# A nanobody against a bacterial DUF4258 domain-containing protein

The starting design was a nanobody (VHH) of 121 residues that met its target, a bacterial DUF4258 domain-containing protein, with all three CDR loops and part of its framework. Every structure and binding outcome described here was computed, and nothing was measured.

Target sequence: MLCHDDTIRMTQHMALRCRERRIRYNDIKNAIITGEIIENYPDDYPQPSCLVLGDTLNGMPIHVVAGVSDEALWLITAYYPDRDMWEADLKTRKEH

Starting design: QVQLVESGGALVQPGGSLRLSCAASGFISSFDAMRWYRQAPGKEREWVAGIDTVTGSTSYEDSVEGRFTISRDDARNTVYLQMNSLKPEDTAVYYCAAVDYEYGPDGLKYWGQGTQVTVSS

The predicted pose of the binder on its target:
Amino acid sequence: MLCHDDTIRMTQHMALRCRERRIRYNDIKNAIITGEIIENYPDDYPQPSCLVLGDTLNGMPIHVVAGVSDEALWLITAYYPDRDMWEADLKTRKEH
Amino acid sequence: QVQLVESGGALVQPGGSLRLSCAASGFISSFDAMRWYRQAPGKEREWVAGIDTVTGSTSYEDSVEGRFTISRDDARNTVYLQMNSLKPEDTAVYYCAAVDYEYGPDGLKYWGQGTQVTVSS
């Protein structure tokens, strides 16, 4: 499992989005270490990615999109899930 | 709900040029990326080019790099694919996609309906 600091990479996209959304690296790291994969995106580019539901260090639920290569876990983006778009479990997408 | 409308597909001779357009109903700056895909008859849809709307970075599939250029016009809320030195193997339906990691359906993407490009003598 690629959850060590030296095997985790942050994209420039992720860095900019986290600054905008005020999400700290240690909260992301906690979410991927302790969270669960809730969706898979095998056709994502440049590599397959997945959606992780986890918690910040203060216990707030957070979504992290991460890509997996042979060499690293790539942090692509993160956001606090919007209840208008997700059911109460934050794992199930609301329909129309 | 996001809608994407592609246009500009045509029949063109080898070596010719076309510019495809993708008009978006939502602000393209609110998405994470805009991408072009294509699907040739009997083949699976494949990625062609992309622009990261957060960073501005562009990228291209190897067989089109140097011939195709993706660009954006925020004022017109439109993304373009300039295709030069077209070859018969570029014949396909070209699709625009908007990537929205938070809200995108279909594996993170909103899709247009496609525009047909045919390269034939």

Residues are numbered sequentially along each chain, without an antibody numbering scheme. CDR1 and CDR2 gathered around a target helix, where binder D32 and D52 hydrogen-bonded to H13 and D32 formed a salt bridge with R17. CDR3 lay across the target's strands, with Y101 against V65, I76 and T77. At a target loop, binder R35 paired with D44 and framework W47 rested on Y45. Each design was compared with the reference, meaning the best design so far, which at first was this one.

## CDR3 and the helix-facing loops

Y103F, in CDR3, lowered predicted affinity. The tyrosine had hydrogen-bonded to target D82 and lain against D82 and M85. Phenylalanine keeps the ring without the hydroxyl, but the design could not be placed reliably on the target, so its contacts were unknown.

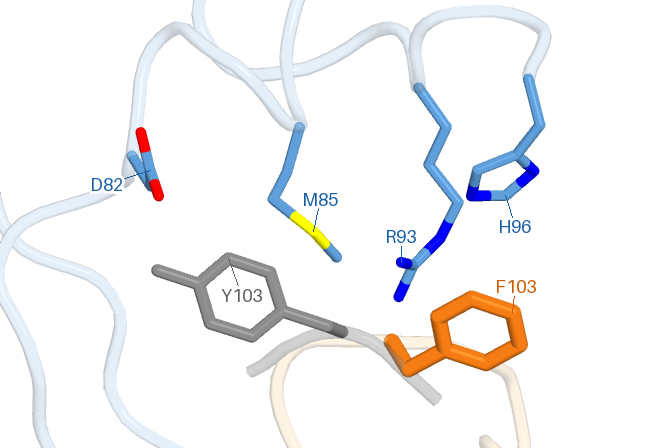
Y103F, with the old side chain in gray, the new one in orange, and target D82, M85, R93 and H96 in blue. In every panel, a dashed line is a polar contact in that particular model; the text follows the consensus of the predictions, so the two can differ.

The design with D32T in CDR1 and T55Y in CDR2 scored far below the reference. D32 had engaged target H13 and R17, while T55 sat against Q12 and H13. No dependable pose emerged. Losing the charge that suited R17 or adding bulk beside the helix could each have contributed.

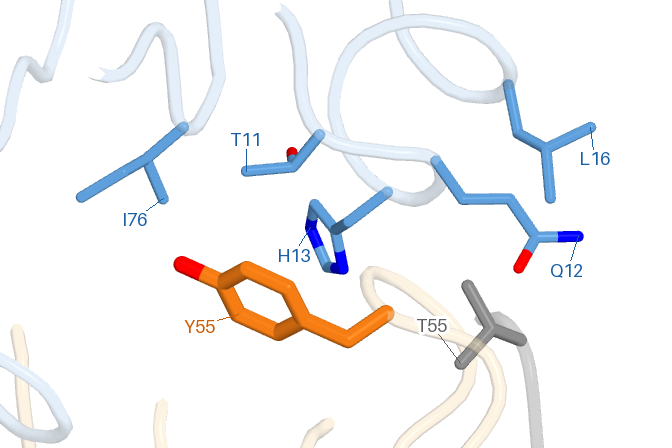
T55Y, laid onto the earlier pose, near target Q12, H13 and L16.

Y103S left predicted affinity about the same and was not kept. Serine gave up the hydrogen bond to target D82 and only grazed M85. Neither that bond nor the ring therefore seemed essential, which left the decline with phenylalanine unexplained.

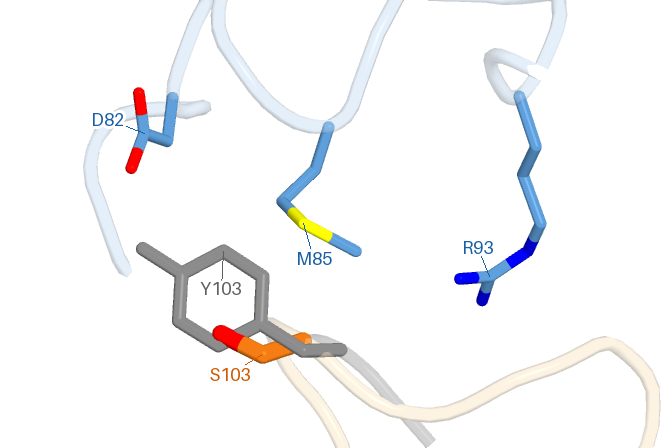
Y103S beside target D82, M85 and R93.

## The strand surface under CDR3

Together, the CDR3 substitutions Y101D, G104R and L108Y were predicted to impair binding severely. Y101 had covered target V65, I76 and T77, G104 had brushed R93, and L108 had leaned on Y41. The new complex was too uncertain to read. Placing a carboxylate on a largely nonpolar patch was one plausible cost, although the other two positions also gained bulk.

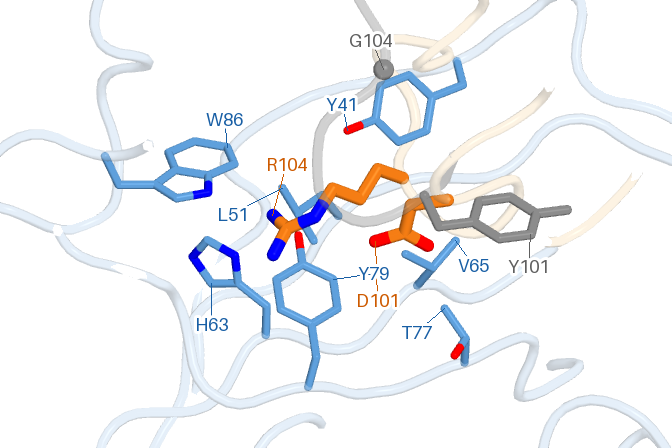
Y101D and G104R, laid onto the earlier pose, among target Y41, V65, T77, Y79 and W86.

Combining V54F in CDR2 with Y101F gave a much poorer predicted binder. V54 had nestled among target H13, L16 and R17, where a phenyl ring may not fit, and position 101 lost its hydroxyl over the strands. Without a trustworthy pose or single substitutions, the effects could not be separated.

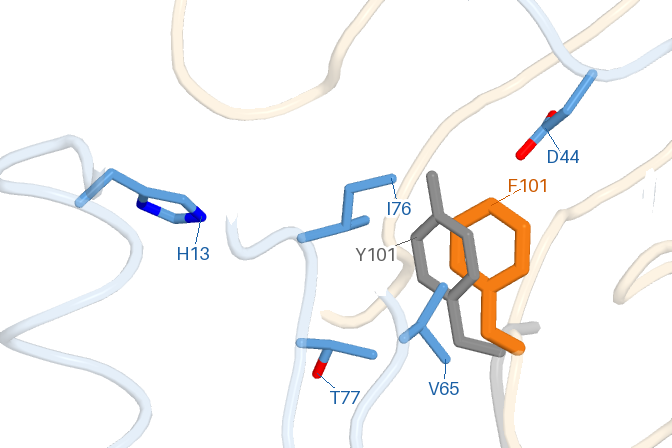
Y101F with target H13, D44, V65, I76 and T77.

Predicted affinity fell sharply with Y101F, E102N and G104P, and no clear binding mode remained. Besides the lost hydroxyl at 101, asparagine removed the charge with which E102, lying against target Y79, had paired with R21. Proline may also have restricted the loop near target R93.

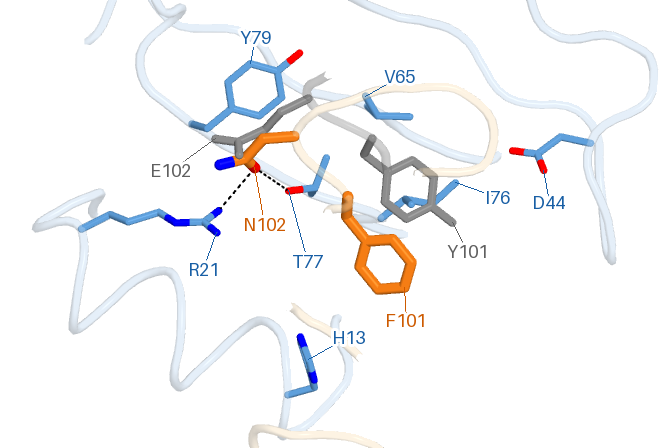
Y101F and E102N near target R21, V65, I76, T77 and Y79.

A design carrying E102Y and G107P in CDR3 was expected to be a far weaker binder. Its placement was uncertain, but tyrosine could not have kept the salt bridge to target R21. G107 had made no consistent contact, so any cost of proline there may have come through the shape of the loop.

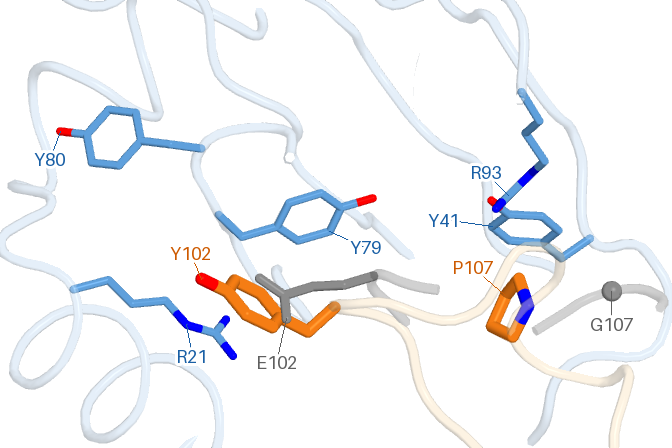
E102Y and G107P with target R21, Y41, Y79, Y80 and R93.

E102Y, G107L and L108S together scored far below the reference, with no reliable pose. The substitutions removed the charge facing target R21, put a side chain on a flexible glycine and replaced the leucine against target Y41 with a small polar residue. This design alone could not show which mattered.

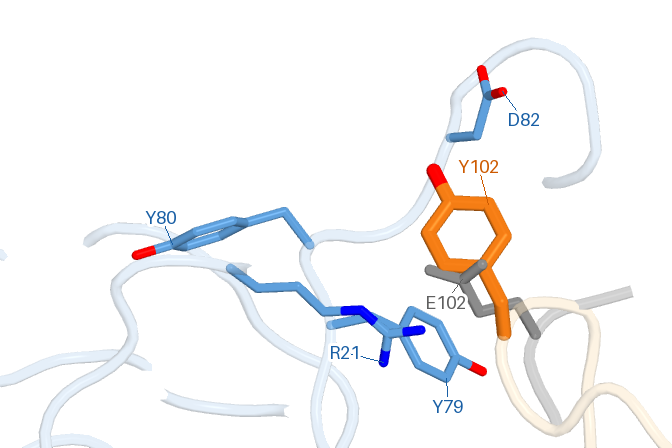
E102Y beside target R21, Y79, Y80 and D82.

With D32Q, Y101E and E102L, predicted affinity dropped steeply. The acidic partners of target R17 and R21 both became neutral, while the ring over V65, I76 and T77 became an acid. Each was a plausible mismatch, though the model gave no settled arrangement in which to check them.

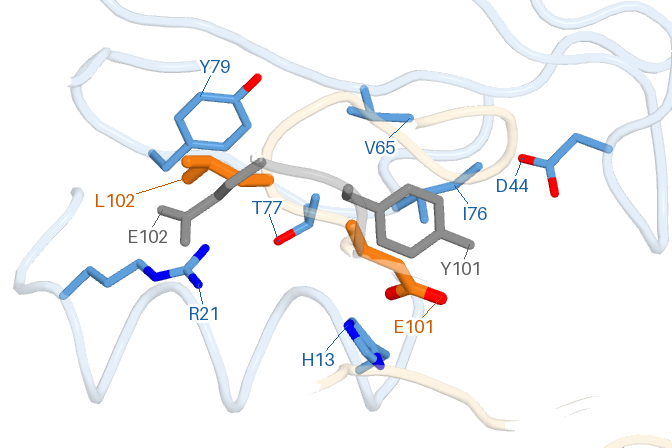
Y101E and E102L, laid onto the earlier pose, near target R21, V65, I76, T77 and Y79.

Y101S alone made a far poorer predicted binder, which could not be positioned with confidence. Serine retains a hydroxyl but cannot span target V65, I76 and T77. This isolated the importance of Y101 and suggested that its large side chain anchored CDR3 on the strands.

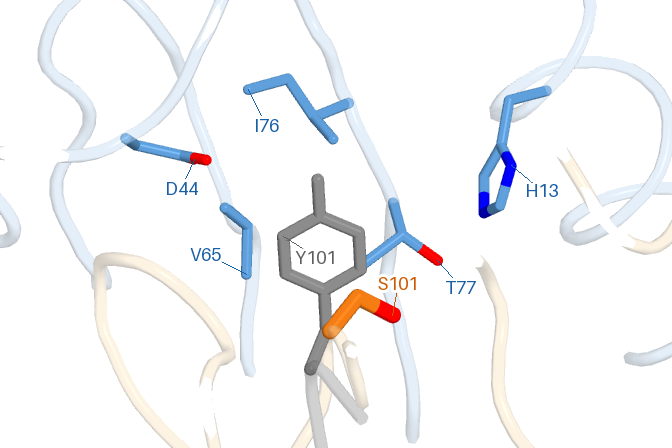
Y101S, laid onto the earlier pose, with target H13, D44, V65, I76 and T77.

The substitutions D32A, E102A and G107A were predicted to weaken binding greatly. They removed the side chains that had formed salt bridges with target R17 and R21, and added a methyl group at the loop glycine. The pose was unresolved, and the loss could not be assigned to one position.

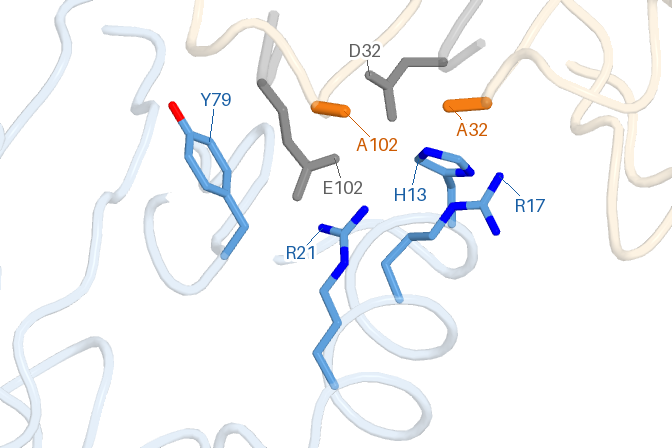
E102A and D32A with target H13, R17, R21 and Y79.

## Around target H13, D43 and M85

A33F in CDR1, with Y103S and K109R in CDR3, raised predicted affinity, and this design became the reference. A33 had made no stable contact, whereas F33 reached target H13. K109 had only skimmed target D43, but R109 lay against it and hydrogen-bonded to its backbone. S103 kept contact with M85 and lost D82. Elsewhere, binder T55 gained contact with L16, and the backbone of Y101 bonded to R93. Since Y103S alone had been neutral, the gain probably came from the new ring beside the histidine, the arginine's hydrogen bonding, or both.

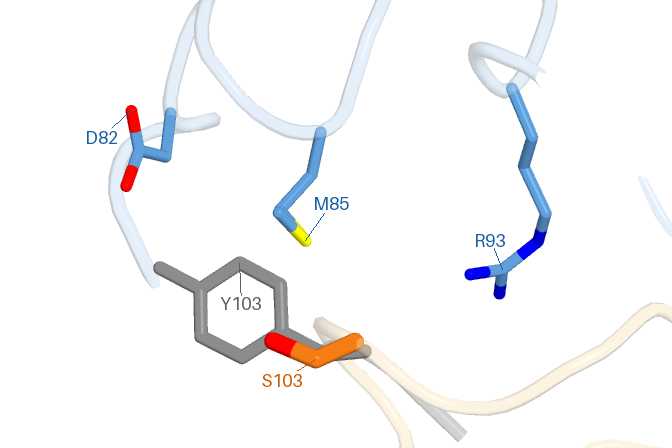
Y103S with target D82, M85 and R93.

Applying F33D and R109K to this reference produced a much weaker predicted binder. D33 made no lasting contact with the target, K109 again scarcely reached D43, and binder Y101 lost a contact with D44. This supported the value of F33 and R109 as a pair without ranking them. Aspartate may also have carried its own penalty, since a charge near an interface is costly without a partner.

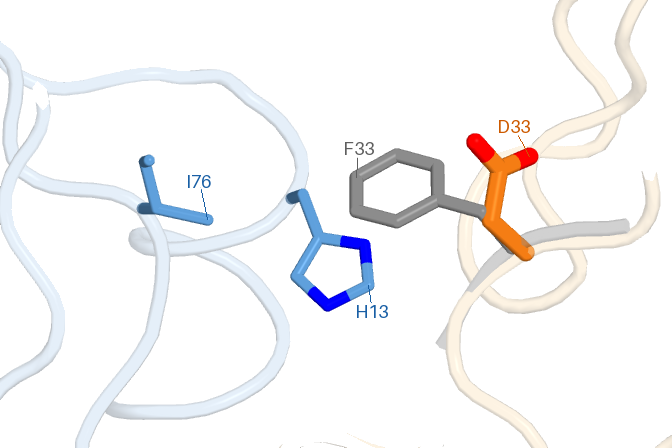
F33D near target H13 and I76.

## CDR3 beside target Y79 and Y41

E102Y with L108S was predicted to improve binding, and both were carried forward. In the reference, E102 had touched target Y79 and bonded to R93 through its backbone. Y102 stayed against Y79 and extended to D82, forming a hydrogen bond. S108 preserved the leucine's contact with Y41 and added hydrogen bonds to Y41 and R93, suggesting that a small polar group suited this spot.

Nearby, framework Y37 bonded to the backbone of target D43, and the backbone of binder Y101 switched its bond from R93 to Y79. Binder T55 lost contact with L16, as did Y101 with D44. The same two substitutions had fared badly alongside G107L in the starting design, so either that glycine substitution or the different background could account for the contrast.

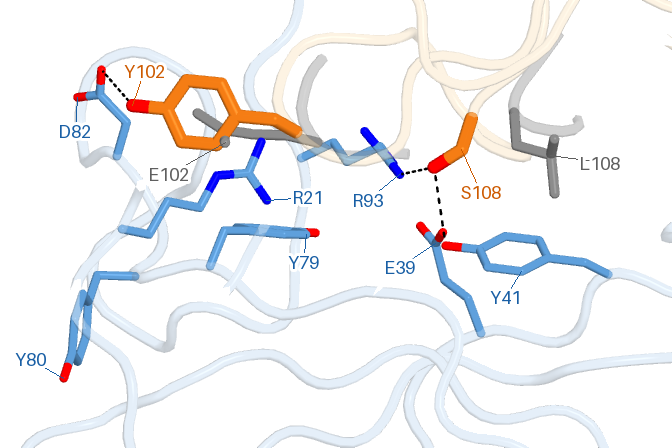
E102Y and L108S among target R21, Y41, Y79, D82 and R93.

Y102R scored above the reference and replaced it. Arginine gave up target D82, remained against Y79 and made a backbone hydrogen bond to W86, while binder Y101 regained its backbone bond to R93. However, S108 lost its hydrogen bonds, binder D106 lost contact with R93, and the new positive charge sat close to target R21. Better seating of the loop backbone may have outweighed these costs, but the contacts did not fully explain the gain.

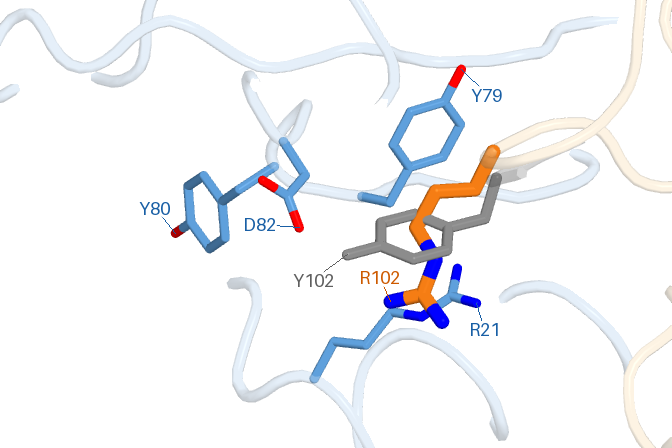
Y102R beside target R21, Y79, Y80 and D82.

## CDR2 at the helix and the middle of CDR3

Predicted affinity fell when D52H and T55Y in CDR2 were combined with G104E in CDR3. The nanobody shifted on the target. D52 and T55 had both contacted target H13, whereas H52 bonded to the backbone of I76, and Y55 lay against M10, T11, M14 and L75, bonding to the L75 backbone. E104 only brushed R93, losing the glycine's backbone bond. Binder D32 left H13 and R17 for T77, and F33 picked up P46. The new contacts apparently did not make up for the original hold on the helix.

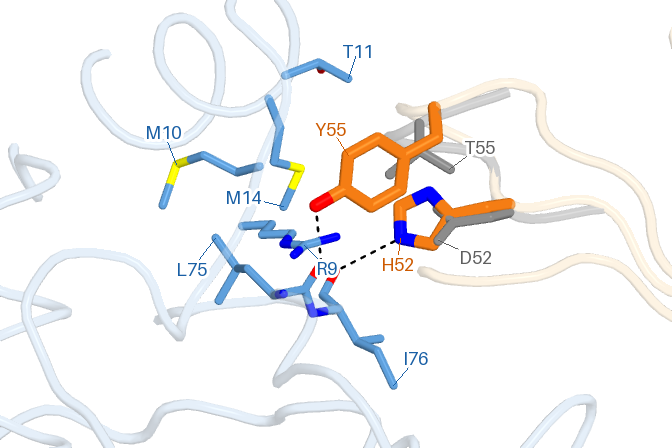
T55Y and D52H, with the old binder laid onto the new pose, near target M10, T11, M14, L75 and I76.

The R102W design was expected to be a much weaker binder. Tryptophan rested against target Y79 and D82 but lacked the backbone bond to W86. Binder Y101 also lost its backbone bond to R93, and Y37 no longer pressed against D43. Since tyrosine had been accommodated here, the larger, rigid indole may have disturbed the seating of the loop.

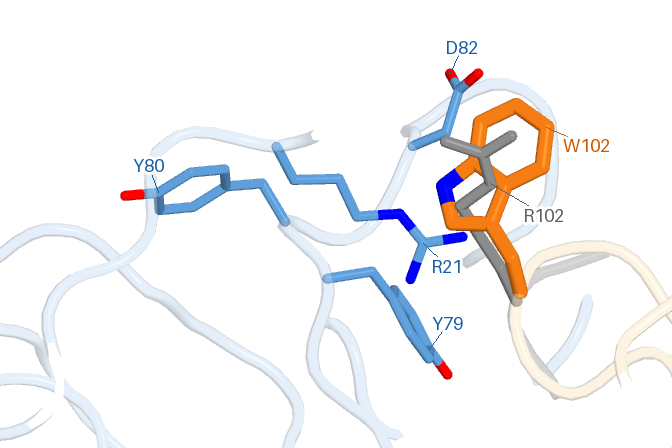
R102W beside target R21, Y79, Y80 and D82.

## The whole interface

The best design was the one produced by Y102R. It differed from the start by A33F, E102R, Y103S, L108S and K109R, was expected to be a far stronger binder, and had a confidently predicted interface.

Final design: QVQLVESGGALVQPGGSLRLSCAASGFISSFDFMRWYRQAPGKEREWVAGIDTVTGSTSYEDSVEGRFTISRDDARNTVYLQMNSLKPEDTAVYYCAAVDYRSGPDGSRYWGQGTQVTVSS

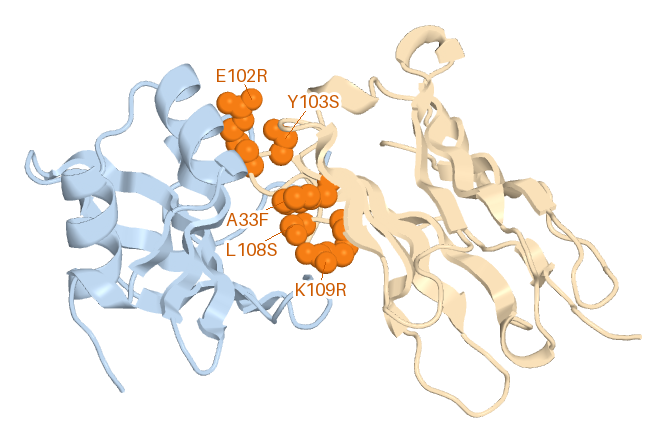
The final complex, with the target in pale blue, the binder in pale orange and the side chains that differ from the start as orange spheres.

At the target helix, the predictions favored surrounding H13 with hydrogen-bonding acids at binder positions 32 and 52, compact residues at 54 and 55, and an aromatic ring at 33. D32 also paired with target R17. The acidic target loop was matched by binder R35 and R109, both forming salt bridges with D44, while framework Y37 and W47 met D43 and Y45. Several of these binder residues were never varied alone, and R35, Y37 and W47 were never varied at all.

On the strands, the clearest preference was for tyrosine at binder position 101, which in the final model covered target Y41, V65, I76 and T77 and hydrogen-bonded to D44. Arginine did best at 102 despite the neighboring target R21, and serine sufficed at 103 and 108. Backbone hydrogen bonds from CDR3 to target Y79, W86 and R93 suggested that loop shape mattered alongside side-chain chemistry.

The predictions argued against serine at 101, tryptophan at 102 and phenylalanine at 103. With less certainty, because the substitutions came in groups, they also disfavored acids at 33 or 101, loss of the charge at 32, bulky rings in CDR2, and replacement of G104 or G107.